The target was a DUF3471 domain-containing protein from Sphingobacterium: MIQYIKPSGSSKAIRQFCTATYGLLVGACCLFSSIDTFAQTAPKDASQQQQLVPLKSFQGYYQLPNKVAFIAFEEQDNNLYATQLWDQKKRYRLVRKDDTHFESKNEGYSIEFLKNSSGDFSQTKILGRIICERVPFDPNKIASLTTSQLKQLAGTYLKVNDYNFKIQIDPSSTGLTLTQLWDNITILFTPRSEFFFLNDDGTFPLTFSVANGKIEQMQCFENDVWIKTDQ

The starting design was an 80-residue minibinder: MKEEAKEILLELEVIFYILKSMLKHAKDPKGSFSLYFVERELPQLKEELDEVPEEERKPAQEAIDNVEKAIEEIRRRRRR

Predicted structure:
């Protein structure tokens, strides 16, 4: 129980590198698809009123890399607001700096909205460092899933790098149960989307992944991956 | 650097949110997954904070102290 895996002595470099590397890869794709044309065809101020993205385009829910925390963006009375969806649910009014850059002036958060290759807003970069992924669901709203949807997620999952740790996922009346097979204790989860579940406090995430039309793995936290067995 | 201190503080706020849930369910083994995550991440955040200018450290240092108190309380309850 108290045994834990400690990172190497360069843990700061690893954490900072992972965050920056992930953001650079995704952000670079979005920036390149926007920049190569914009810089040559729009010499005037991009914050001009005829080119501004409507604030409602930024609305939605964005998940932090830890998989637990979400930020909601909402347009209200021609202002954009950010709400942290954990614990104290702090809410900030955002001041627009240009078409896709915002700032929470009193709190000092910088926020940039990023498009995917299809031109849809799919990420936000917070403080120039934290890449959050847009999700198509409200993490506070329980979704309705069919029995078939729940059954396809069920099975035994093995912890990557330590197959002695096994969990059993089963359908329940409210979603899924996770049973830790080393101590037989059960945790209840409710769906927030087809592949994302939270426990009752919203502090324990389950994210299921599909490969080749099948559920192949599940992730709990940022670096906690479990592989589904064929059994 | 100011952004780095804010990033560390955001991570600590989420960690504390997780630990508050574990304290509510002190005998609940779901805390094993969450405590493992917290105990791996906290040393990294402390190391990152050491590189933040001293005048910007206080809110994150206070959050670290609260996180460590919560971890110790969880460990105490699990020994019972």
């Amino acid at each position: 129980m108290i045994q834990y895996i400690k990172p190497s002595g360069s843990s700061k470099a690893i954490r900072q590198f992972c965050t920056a590397t992930y953001g650079l890869l995704v952000g670079a794709c979005c920036l390149f698809s926007s920049i190569d044309t914009f810089a040559q065809t729009a010499p005037k101020d991009a914050s001009q009123q005829q080119q501004l993205v409507p604030l409602k385009s930024f609305q939605g829910y964005y998940q932090l890399p830890n998989k637990v925390a979400f930020i909601a963006f909402e347009e209200q009375d021609n202002n954009l607001y950010a709400t942290q969806l954990w614990d104290q649910k702090k809410r900030y009014r955002l001041v627009r700096k240009d078409d896709t850059h915002f700032e929470s002036k009193n709190e000092g958060y910088s926020i940039e909205f990023l498009k995917n290759s299809s031109g849809d807003f799919s990420q936000t970069k917070i403080l120039g460092r934290i890449i959050c992924e847009r999700v198509p669901f409200d993490p506070n709203k329980i979704a309705s899933l069919t029995t078939s949807q729940l059954k396809q997620l069920a099975g035994t999952y093995l912890k990557v790098n330590d197959y002695n740790f096994k969990i059993q996922i089963d359908p329940s009346s409210t979603g899924l149960t996770l049973t830790q097979l080393w101590d037989n204790i059960t945790i209840l989860f409710t769906p927030r989307s087809e592949f994302f579940f939270l426990n009752d406090d919203g502090t324990f995430p389950l994210t299921f992944s599909v490969a080749n039309g099948k559920i192949e793995q599940m992730q709990c936290f940022e670096n906690d991956v479990w592989i589904k067995t064929d059994q | 650097m100011k952004e780095e201190a804010k990033e560390i503080l955001l991570e600590l706020e989420v960690i504390f949110y997780i630990l508050k849930s574990m304290l509510k369910h002190a005998k609940d083994p779901k805390g094993s997954f969450s405590l493992y995550f917290v105990e791996r991440e906290l040393p990294q955040l402390k190391e990152e904070l050491d590189e933040v200018p001293e005048e910007e450290r206080k809110p994150a240092q206070e959050a670290i102290d609260n996180v460590e108190k919560a971890i110790e309380e969880i460990r105490r309850r699990r020994r019972r």

The binder's first helix lay across target Val68, Trp86 and Thr203, with salt bridges to target Asp87, Lys90 and Arg129. Its second helix met an aromatic patch including target Phe204, Phe221 and Trp226. All structures and changes in binding described here were computed, not measured.

Trial 1 made Tyr17Trp in the first helix, where tyrosine had touched target Trp86, Asp87 and Thr203 and hydrogen-bonded to the Asp201 backbone. With this mutation, the binder was expected to bind far more tightly. Tryptophan gave up the hydrogen bond but added target Val68 and Gly202, suggesting that its larger ring covered the surface better. This variant became the parent, the best design so far and the basis for further mutations.

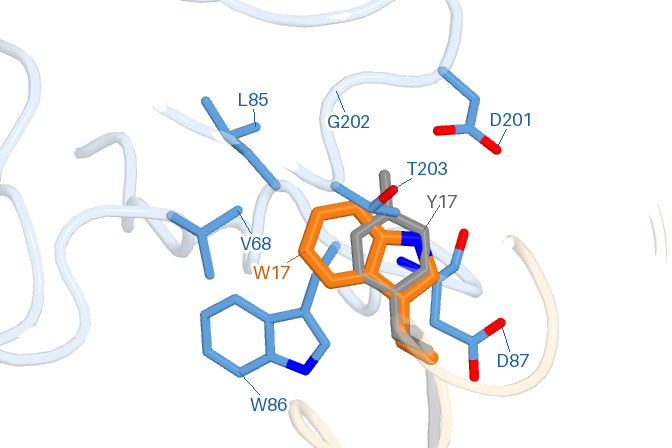
Tyr17Trp near target Val68, Trp86 and Thr203, with the old side chain gray, the new one orange and target residues blue. Here and below, any dashes link polar atoms that lie close in one sampled model; the text counts only contacts that most of the models share.

Trial 2 combined His25Lys and Glu72Ala. The loop histidine had hydrogen-bonded to target Asp201, while the third-helix glutamate had no lasting contact. The variant likely ranked alongside the parent as a binder and was not kept. Lysine formed salt bridges with target Asp200 and Asp201, perhaps too exposed to water to yield a net gain.

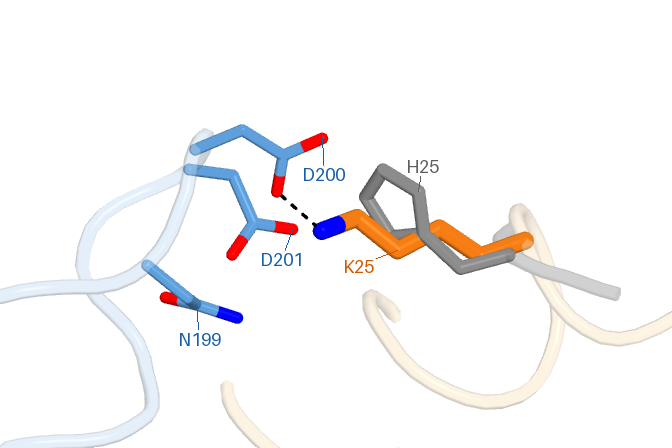
His25Lys near target Asn199, Asp200 and Asp201.

Trial 3 paired Glu13Leu and Val14Ser in the first helix. Glutamate had grazed target Gln84, Trp86 and Lys90, and valine had rested against target Ala69 and Trp86. Relative to the parent, the pair greatly weakened the predicted association. No reliable binding arrangement emerged. Losing a nonpolar neighbor of target Trp86 was a plausible cause, but neither mutation was tested alone.

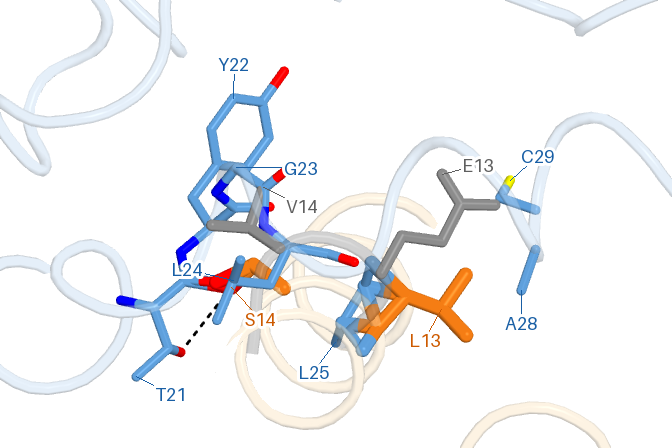
Val14Ser and Glu13Leu, drawn with target Tyr22, Leu24 and Leu25.

Trial 4 joined Glu13Met, at that same lightly engaged position, with Phe33Trp in the second helix. Phenylalanine had nestled among target Ile167, Leu178, Trp182, Phe204, Cys220 and Trp226. By the model's reckoning, the variant was a weaker binder than the parent. Methionine made only glancing contacts, while tryptophan lost target Trp182 and hydrogen-bonded to Asp224. The binder shifted, possibly to accommodate the larger ring.

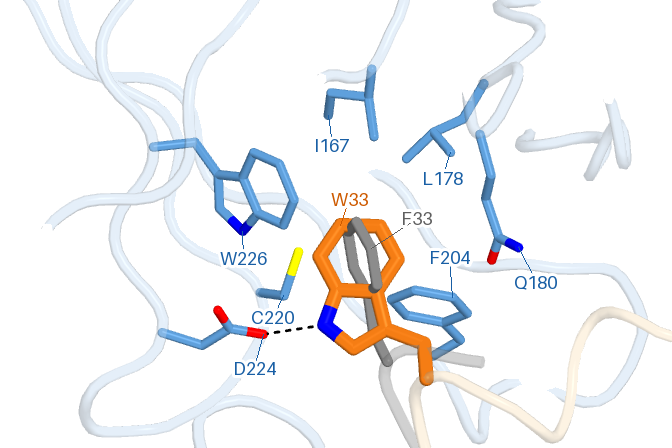
Phe33Trp near target Phe204, Asp224 and Trp226.

Trial 5 made Trp17Arg, replacing the ring that lay against target Val68, Trp86, Asp87, Gly202 and Thr203. The binder was expected to bind far less tightly. Arginine hydrogen-bonded to the target backbone at Trp86, Asp201 and Gly202 but packed less widely, and binder Lys20 lost its salt bridge to target Asp87. Polar bonds apparently could not replace a broad aromatic face.

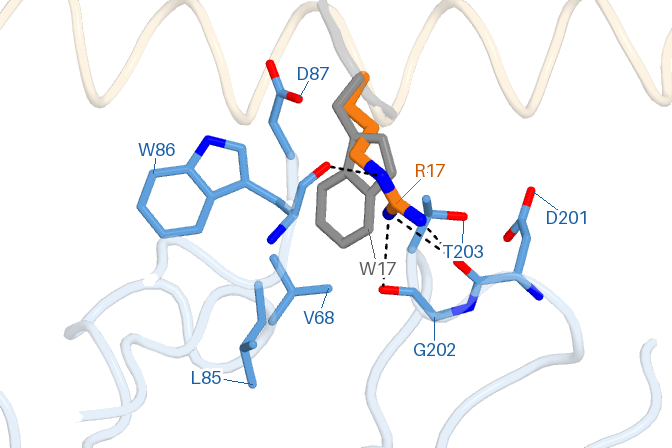
Trp17Arg near target Trp86, Asp201 and Gly202.

Trial 6 combined Glu7Asp and Ser34Thr. The first-helix glutamate had formed salt bridges with target Arg15 and Arg129 and touched Ile130; the second-helix serine had brushed target Thr203, Phe204 and Phe221. In the prediction, the variant ranked about level with the parent. Aspartate retained target Arg129 and Ile130, and threonine remained peripheral, suggesting that the lost bridge to target Arg15 mattered little.

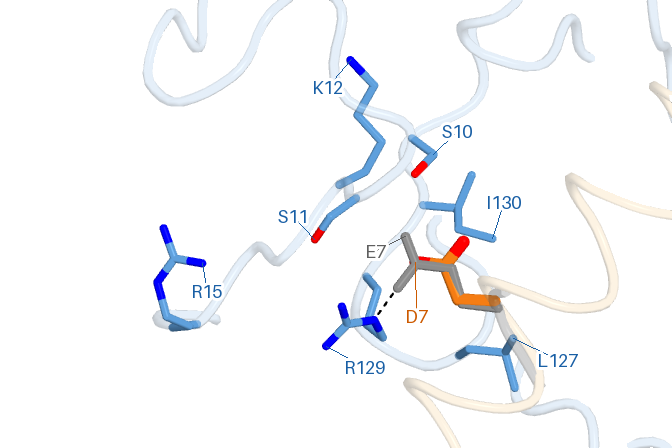
Glu7Asp near target Arg15, Arg129 and Ile130.

Trial 7 replaced the same salt-bridging glutamate through Glu7Trp and added Glu48Gln at a second-helix position without a stable partner. The pair left the predicted association essentially unaltered. The binder shifted, with tryptophan against target Leu127, Arg129 and Ile130 and glutamine just reaching Arg129. Nonpolar packing may have offset the lost charge pairing.

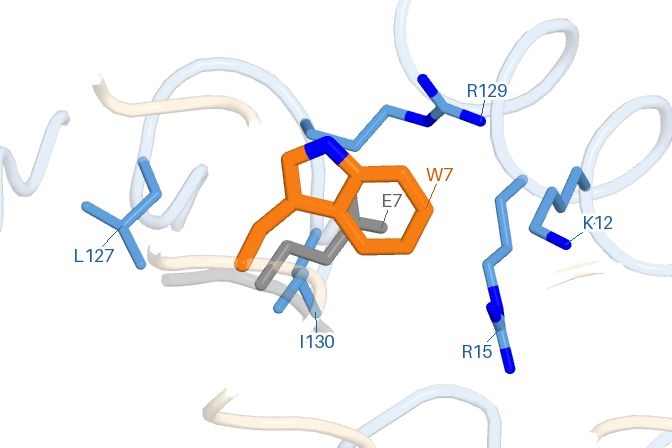
Glu7Trp near target Leu127, Arg129 and Ile130.

Trial 8 paired His25Gln, at the hydrogen bond to target Asp201, with Glu48Met, at the unengaged second-helix position. By the model's reckoning, the variant was about as good a binder as the parent. Neither new residue held a contact, and binder Phe33 moved off target Ile167, Leu178 and Trp182 as the complex shifted. Those contacts and the histidine's bond thus appeared dispensable.

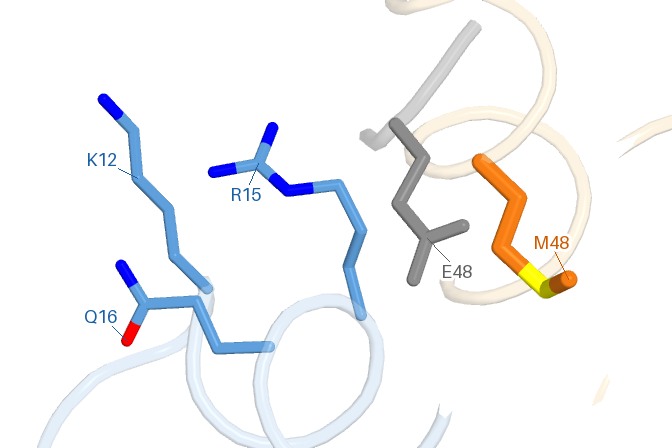
Glu48Met, drawn with target Lys12, Arg15 and Gln16.

Trial 9 combined Lys27Leu, at a loop position with no persistent contact, and Phe33Ile, in the target's aromatic patch. The binder was expected to bind less tightly. In a shifted complex, leucine remained unengaged and isoleucine touched only target Ile187, although binder Glu13 gained a hydrogen bond to target Trp86. The smaller, branched side chain probably suited the patch less well than a flat ring.

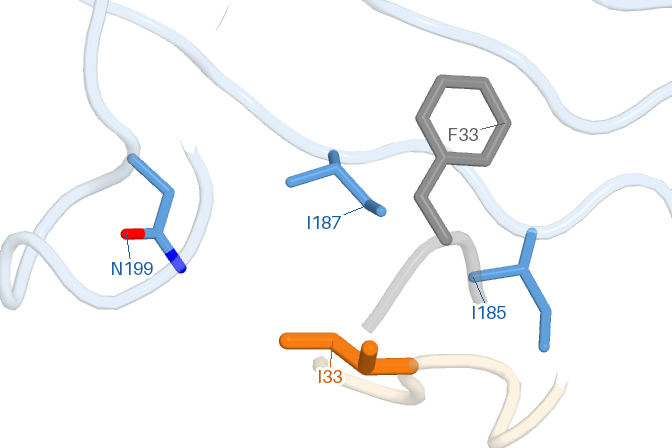
Phe33Ile near target Ile185, Ile187 and Asn199, with the old binder overlaid on the new pose.

Trial 10 made Lys6Tyr and Glu48His. The first-helix lysine had touched target Leu127 and hydrogen-bonded to the Gly108 backbone; the glutamate had no regular partner. The variant was predicted to rank far below the parent as a binder. Tyrosine lay against both target residues without that bond, histidine stayed free, and the binder shifted, drawing its Phe33 off target Ile167 and Cys220. Other trials had lost the bond harmlessly and tolerated changes to binder Glu48, so tyrosine's bulk seemed the likelier cause.

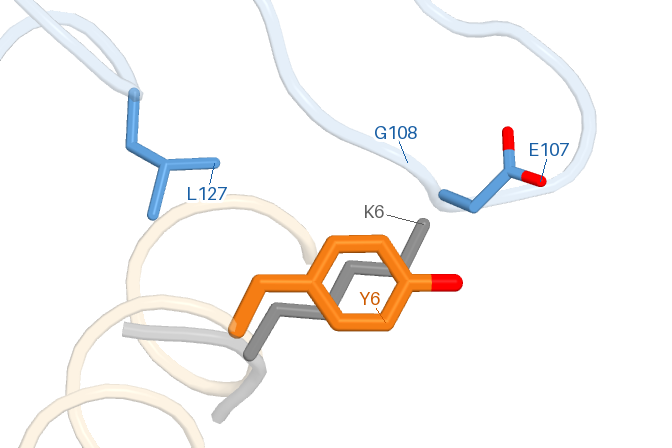
Lys6Tyr near target Glu107, Gly108 and Leu127, with the old binder overlaid on the new pose.

Trial 11 paired Glu3Ala, at a loop residue touching target Leu127, with Glu7Leu, at the bridges to target Arg15 and Arg129. The mutations did not appreciably alter the computed association. Both new residues touched target Leu127, and leucine also met Arg129 and Ile130, again suggesting that packing could stand in for charge here.

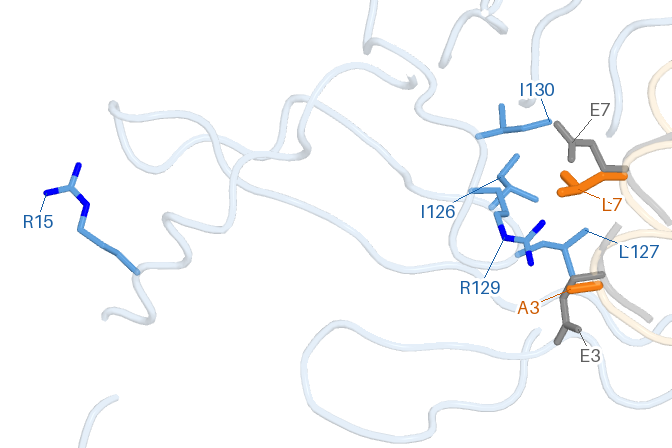
Glu7Leu and Glu3Ala near target Leu127, Arg129 and Ile130.

Trial 12 combined Glu3Lys and Gln44Asn. Glutamate had leaned on target Leu127, and the second-helix glutamine had hydrogen-bonded to target Ser10. By the model's reckoning, the variant was a stronger binder, and it became the parent. The new lysine only grazed target Arg129, and asparagine held no contact. Elsewhere, binder Lys6 gained target Tyr109, and binder Phe33 exchanged target Ile167 for Lys159 and Phe165. The benefit may have been indirect and could not be assigned to either mutation.

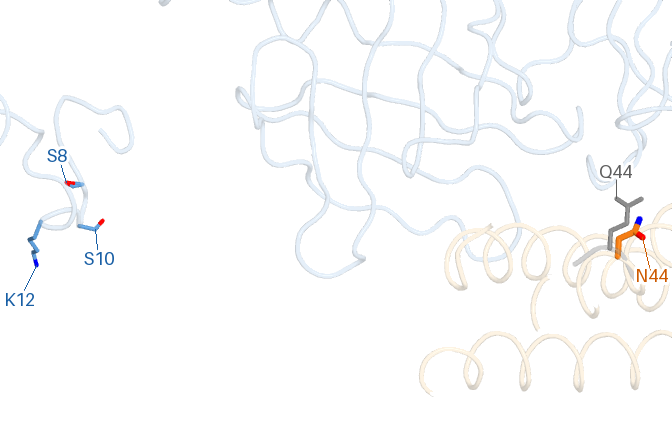
Gln44Asn, drawn with target Ser8, Ser10 and Lys12.

Trial 13 made Ser21Ile and Lys30Leu. The first-helix serine had hydrogen-bonded to target Asp201 and Thr203, while the loop lysine had skimmed target Gln180, Asp183 and Ile185. The binder was expected to bind far less tightly than the new parent. It docked differently, with isoleucine touching only target Thr203 and leucine entering the patch around target Phe204 and Trp226. Either the missing hydroxyl or competition with binder Phe33 could have been responsible.

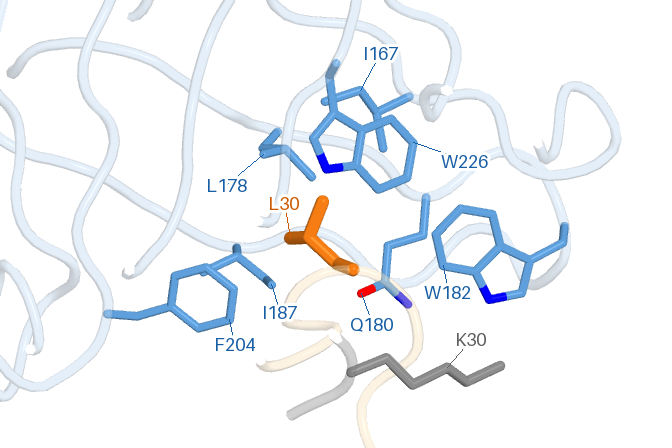
Lys30Leu near target Trp182, Phe204 and Trp226, with the old binder overlaid on the new pose.

Trial 14 made Lys3Asn, where lysine had only brushed target Arg129. The variant was predicted to rank below the parent as a binder. Asparagine touched target Leu127 and hydrogen-bonded to its backbone, but binder Lys6, His25 and Phe33 lost target Tyr109, Asp201 and Lys159, respectively. Several contacts of the previous parent returned, so tethering this loop may have undone a favorable adjustment.

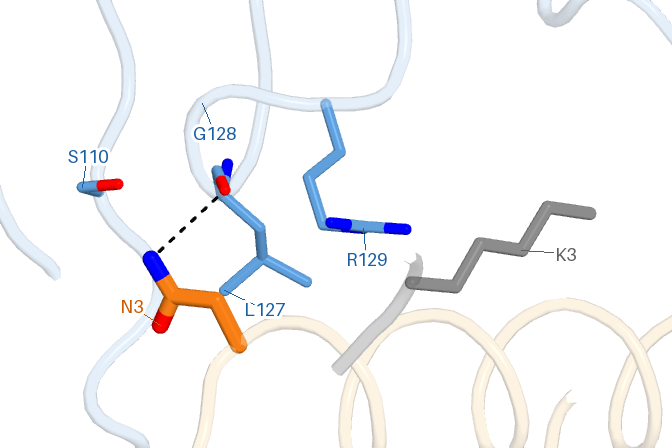
Lys3Asn near target Leu127 and Arg129, with the old binder overlaid on the new pose.

Trial 15 combined Trp17Tyr and Ile18Asn in the first helix. Tryptophan had spanned target Val68, Trp86, Asp87, Gly202 and Thr203, and isoleucine had touched target Phe221. Relative to the parent, the pair greatly weakened the predicted association. The binder shifted, tyrosine retained only target Trp86 and Asp87, and asparagine scarcely reached Thr203 and Phe221. Reduced packing was the likely reason, consistent with trial 1, though both mutations may have contributed.

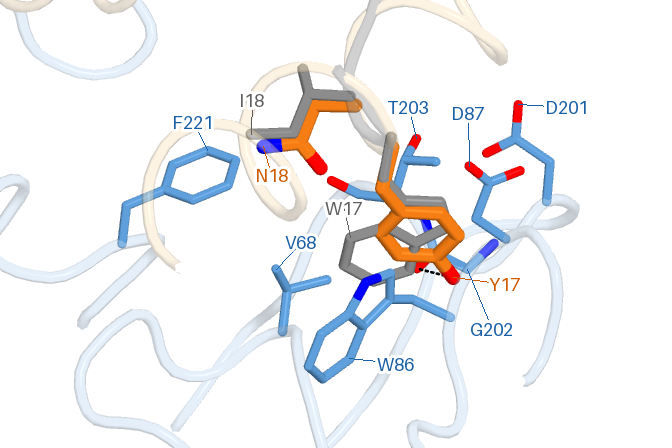
Trp17Tyr and Ile18Asn near target Trp86, Thr203 and Phe221, with the old binder overlaid on the new pose.

The best design came from trial 12, carried Glu3Lys, Tyr17Trp and Gln44Asn, and was predicted to bind far better than the start: MKKEAKEILLELEVIFWILKSMLKHAKDPKGSFSLYFVERELPNLKEELDEVPEEERKPAQEAIDNVEKAIEEIRRRRRR

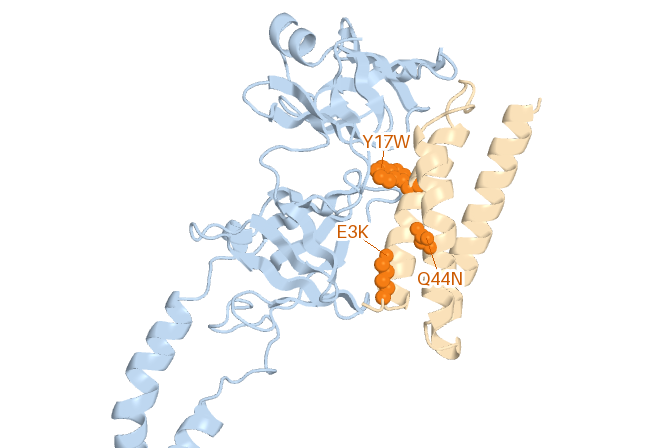
The final complex, with the target pale blue, the binder pale orange and side chains differing from the start as orange spheres.

The predictions favored two aromatic anchors on the binder: tryptophan at position 17, against target Val68, Trp86 and Thr203, and phenylalanine at 33, against target Phe204 and Trp226. Single mutations supported the first, whereas the second rested on paired changes. Paired changes also suggested keeping a slender lysine at binder position 6, nonpolar side chains at 14 and 18, and a small hydroxyl-bearing residue at 21. Lysine was preferred to asparagine at 3, while 7 accepted acidic or hydrophobic residues. The predictions argued against arginine or tyrosine at 17 and, less certainly, against tryptophan or isoleucine at 33, tyrosine at 6 and leucine at 30. Extra hydrogen bonds or salt bridges did not by themselves improve predicted binding.